Mutating a minibinder against alanine racemase

The target was alanine racemase from Ectothiorhodospiraceae.

Target sequence, possibly a single domain: MTRLARATVDLGALRHNLAVARQAAPSARVIAVLKANGYGHGLLQVAAALAQADAFAVSCMAEASRLRLAGYRHRIILLAGYFEPDELPLFDRYALDPVIHAEWQLAPLERSTLQRPLDVWLKVDTGMHRLGFPAGQVCEVYQRLRSMPSVASVRFMTHLARADNRRDPTTRMQLETFEAACQGLSGERSIANSAATLAWRQTHAQWVRPGIMLYGCSPFIDGLESPALWPVQTLEARLVAVNYHRRGDLIGYGGIYACPEAMPVGVVSVGYGDGYPRHAPSGTPLLVAGREVSLVGRVSMDMLSVDLRSAPNAQVGDLVVLWGESLPVGRVAEQCGTIAYELLCKLTSRVQFRYVNRPTNMRET

Starting binder sequence: MTFEEAWEKGLELIDSYEKENPELMEAFRKFRDGEEEFDEGDEYPAALFEDKGPFKVPEEAGDIVEEALR

All structures and effects described here were predicted by a model, and none was confirmed by experiment.

The first trial, Trp7Phe+Tyr44Phe, was predicted to weaken binding greatly. The binder's Trp7 had rested against target Ser65, Arg68, Leu69 and Tyr94, and the smaller phenylalanine no longer reached Arg68. Binder position 44 left target Asn357 and only grazed target Leu11 and Tyr355, while binder Glu59 lost a backbone hydrogen bond to target Arg66. Either mutation could have been responsible, and the starting design remained the running best.

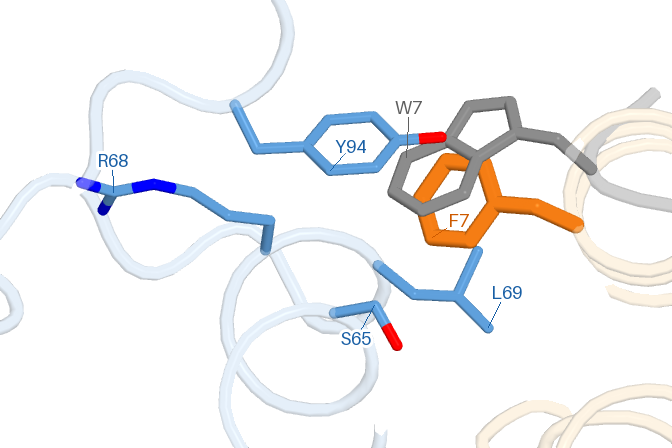
Trp7Phe is shown with the old side chain in gray, the new one in orange, and target Ser65, Arg68, Leu69 and Tyr94 in blue. In every panel, a dashed line is a polar contact in that particular model; the text goes by what most predictions agree on, which may be fewer bonds.

Glu40Leu+Phe55Val was computed to be highly unfavorable and was dropped. The binder's loop residue Glu40 had made no consistent contact, whereas its Phe55 had covered target Leu44, Gln45 and Ala48. Losing that large ring is a plausible cause, but the variant could not be placed reliably on the target, and neither mutation was tried alone.

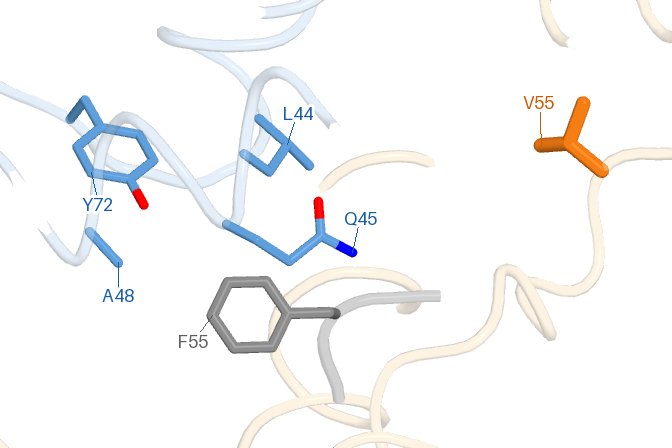
Phe55Val is overlaid on the earlier design's pose, beside target Leu44, Gln45, Ala48 and Tyr72.

Glu50Ser, in a binder loop, was predicted to strengthen binding and became the running best. Neither side chain engaged the target steadily. Elsewhere, binder Ile14 gained contact with target Leu69, so the effect may have been indirect; local contacts do not explain it.

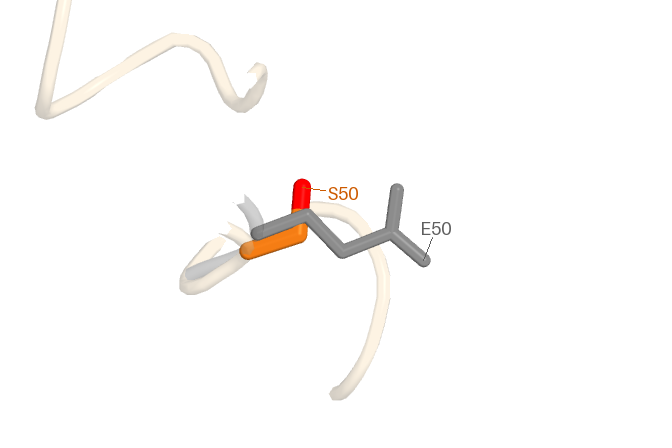
Glu50Ser is shown with no target residue near enough to draw.

Leu11Tyr, in the binder's first helix, was expected to reduce affinity and was discarded. Both side chains touched target Leu69, but binder Phe3 lost contact with target Tyr94. The bulkier ring may have disturbed how this helix sat.

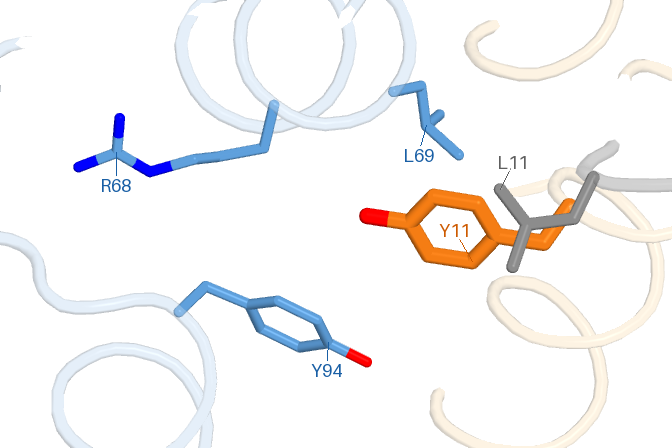
Binder Leu11Tyr appears with target Arg68, Leu69 and Tyr94.

With Glu37Leu+Pro58Leu, the design was more likely to bind, by the model, and both mutations were carried forward. In a binder loop, Glu37 had only brushed target Arg15 and Asn357, while leucine settled against Arg15, whose side chain has a nonpolar stretch. Binder position 58 kept its contact with target Ala70, and replacing proline may have suited the fourth helix. Binder Ala61 took over from Val65 against target Leu69, and binder Phe31 and Glu59 lost contact with target Arg15 and Leu44, respectively. The gain could not be assigned to either mutation from this trial.

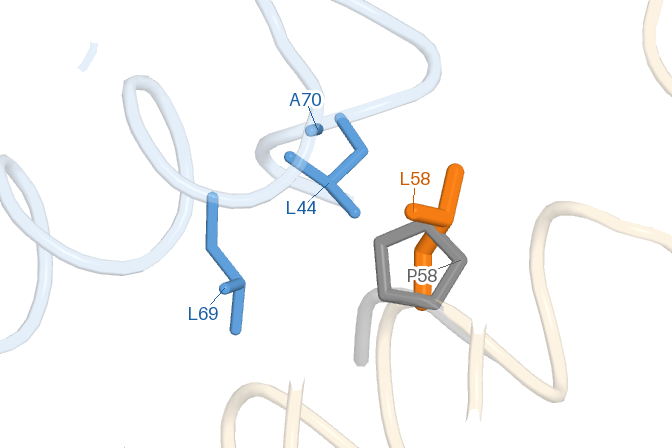
Pro58Leu is drawn beside target Leu44, Leu69 and Ala70.

Leu48Met was predicted to be harmless but no help, so the running best stood. This position in the binder's third helix had no stable target contact with either side chain.

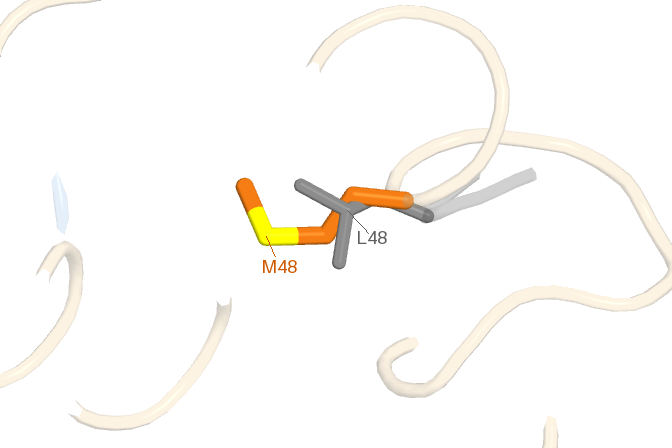
Leu48Met appears without target residues, as none lies close enough.

Leu37Ala left the expected affinity about the same and was not kept. Alanine gave up the contact with target Arg15, and binder Tyr44 came away from target Leu11, Val356 and Asn357. The leucine's packing therefore seemed dispensable, suggesting that the earlier gain came from Pro58Leu or from removing Glu37.

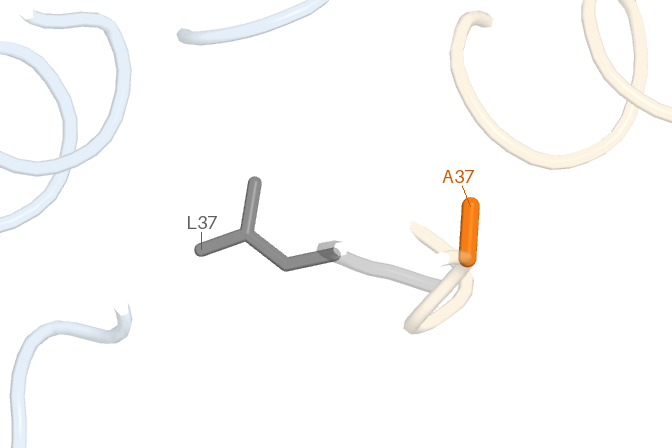
Leu37Ala is shown with the old binder overlaid on the new pose and no target residue within drawing range.

Ile14Met was computed to be neutral, and the binder kept its isoleucine. Both hydrophobic side chains lay against target Leu69, apparently doing the same job. Binder Tyr44 again lost its contacts with target Leu11, Val356 and Asn357 at no evident cost.

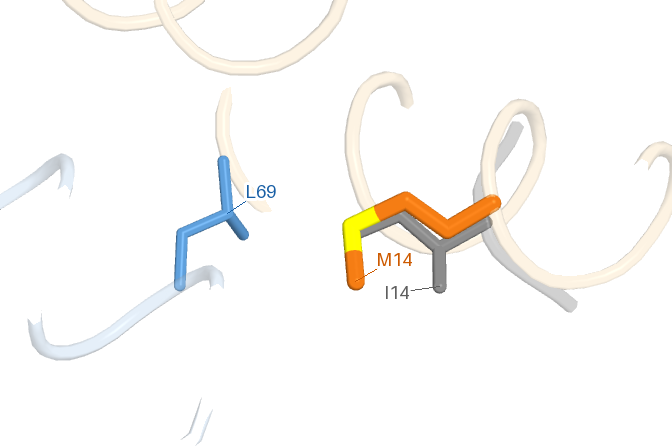
Ile14Met is shown next to target Leu69.

Pro45Phe was expected to enhance affinity and joined the running best. Proline, in the binder's third helix, had made no lasting contact, but phenylalanine reached target Leu11, Tyr355, Val356 and Asn357. Binder Leu37 also gained a backbone hydrogen bond to target Asn357, while binder Tyr44 gave up target Leu11, Val356 and Asn357. The new ring probably covered this largely hydrophobic patch better than its neighbor had.

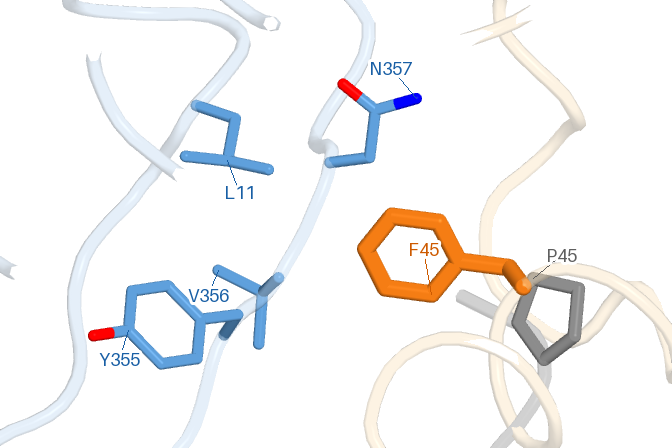
Pro45Phe appears with target Leu11, Tyr355, Val356 and Asn357.

Arg32Lys made no appreciable difference to predicted binding and was set aside. The binder's arginine had leaned on target Gly71 and Tyr72 and formed a hydrogen bond to the backbone of target Ala70. Lysine kept the packing and bonded to the Gly71 backbone instead, so either long, positive donor seemed to serve.

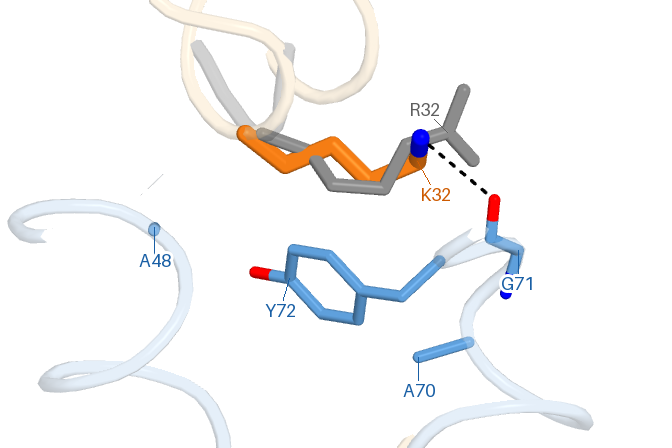
Arg32Lys is drawn with target Ala48, Ala70, Gly71 and Tyr72.

For Phe3Tyr+Phe49Ile, the computed effect was neutral, and neither was retained. Binder Tyr3 still touched target Leu90 and Tyr94 and added packing and a hydrogen bond with target Ser65. Binder Ile49 kept target Tyr355 but lost the ring's contacts with target Leu11 and Gln45. A gain and a loss may have canceled, or both may have mattered little.

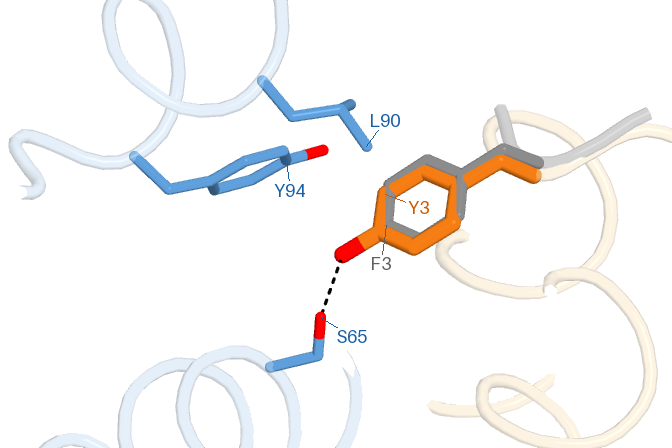
Phe3Tyr is shown beside target Ser65, Leu90 and Tyr94.

Arg32Glu was predicted to be harmful, so arginine stayed. Glutamate touched target Ala48 and Tyr72, with a hydrogen bond to Tyr72 and a backbone hydrogen bond to target Gln52, but lost the links to target Ala70 and Gly71. Binder Phe31 gained contacts with target Arg15 and Ala49, while binder Leu37 left Arg15 and binder Phe38 lost its backbone hydrogen bond to target Asn357. Unlike arginine and lysine, a charged glutamate side chain cannot donate to a backbone carbonyl, which may explain the result.

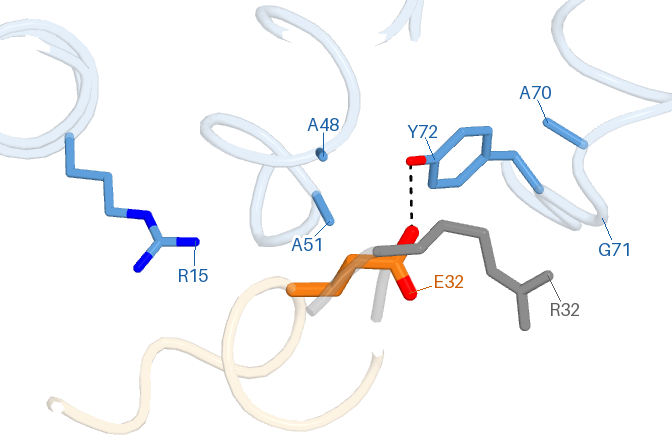
Arg32Glu appears among target Arg15, Ala48, Ala51, Ala70, Gly71 and Tyr72.

Phe3Thr+Leu69Ile left the design about as likely to bind, by the model, and was not adopted. Binder Thr3 kept target Leu90, lost Tyr94 and formed a hydrogen bond to Arg93. Binder Ile69 held target Met61 but not Ala62, and binder Trp7 lost target Ser65. The new polar contact may have offset the reduced packing.

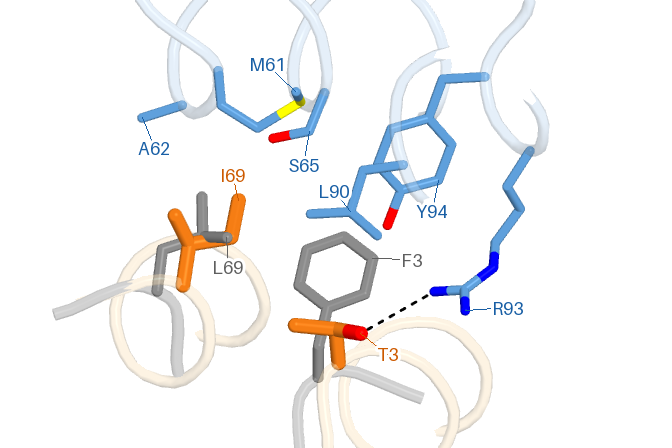
Binder Leu69Ile and Phe3Thr are drawn with target Met61, Ala62, Ser65, Leu90, Arg93 and Tyr94.

Phe28Val was computed to be unfavorable and was rejected. The binder's Phe28 had only skimmed target Ala70, and valine made no steady contact. Binder Leu37 also lost its backbone hydrogen bond to target Asn357, so the ring may have supported the binder's own shape.

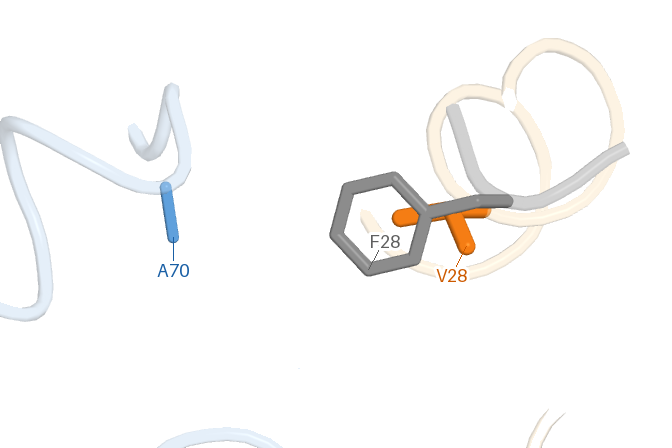
Phe28Val is shown near target Ala70.

The overall best design carried Glu37Leu+Pro45Phe+Glu50Ser+Pro58Leu. It was predicted to bind far more strongly than the start, with a confidently modelled interface.

Final sequence: MTFEEAWEKGLELIDSYEKENPELMEAFRKFRDGEELFDEGDEYFAALFSDKGPFKVLEEAGDIVEEALR

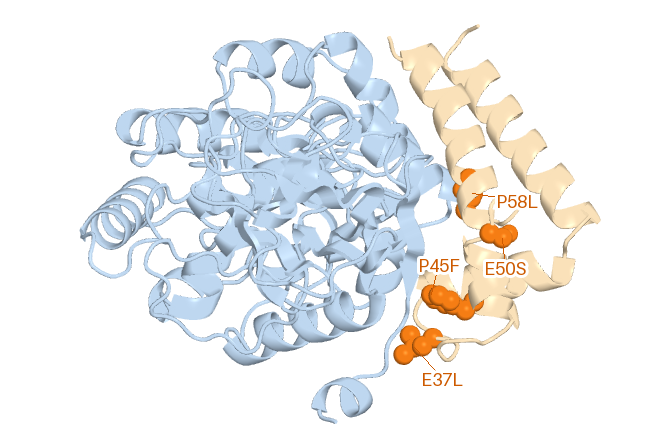
The final complex shows the target in pale blue and the binder in pale orange, with mutated side chains as orange spheres.

Against this target, the predictions favored large hydrophobic side chains on several patches: binder Phe45 on target Leu11 and Tyr355 through Asn357, and probably binder Trp7 around target Arg68 and Leu69 and binder Phe55 on target Leu44 and Gln45, though those two were only mutated in pairs. Target Leu69 and Ala70 were well served by the binder's aliphatic Leu11, Ile14 and Leu58. Binder position 32 favored a positive hydrogen bond donor facing the target backbone. Salt bridges from binder Glu4 to target Arg93, and from binder Asp63 and Glu66 to target Arg66, persisted but were never tested.

The predictions also favored serine over glutamate at binder position 50 and tolerated the paired changes at 3, 49 and 69. They argued against glutamate at 32, tyrosine at 11, and shrinking the ring at 28 or, less certainly, those at 7 and 55.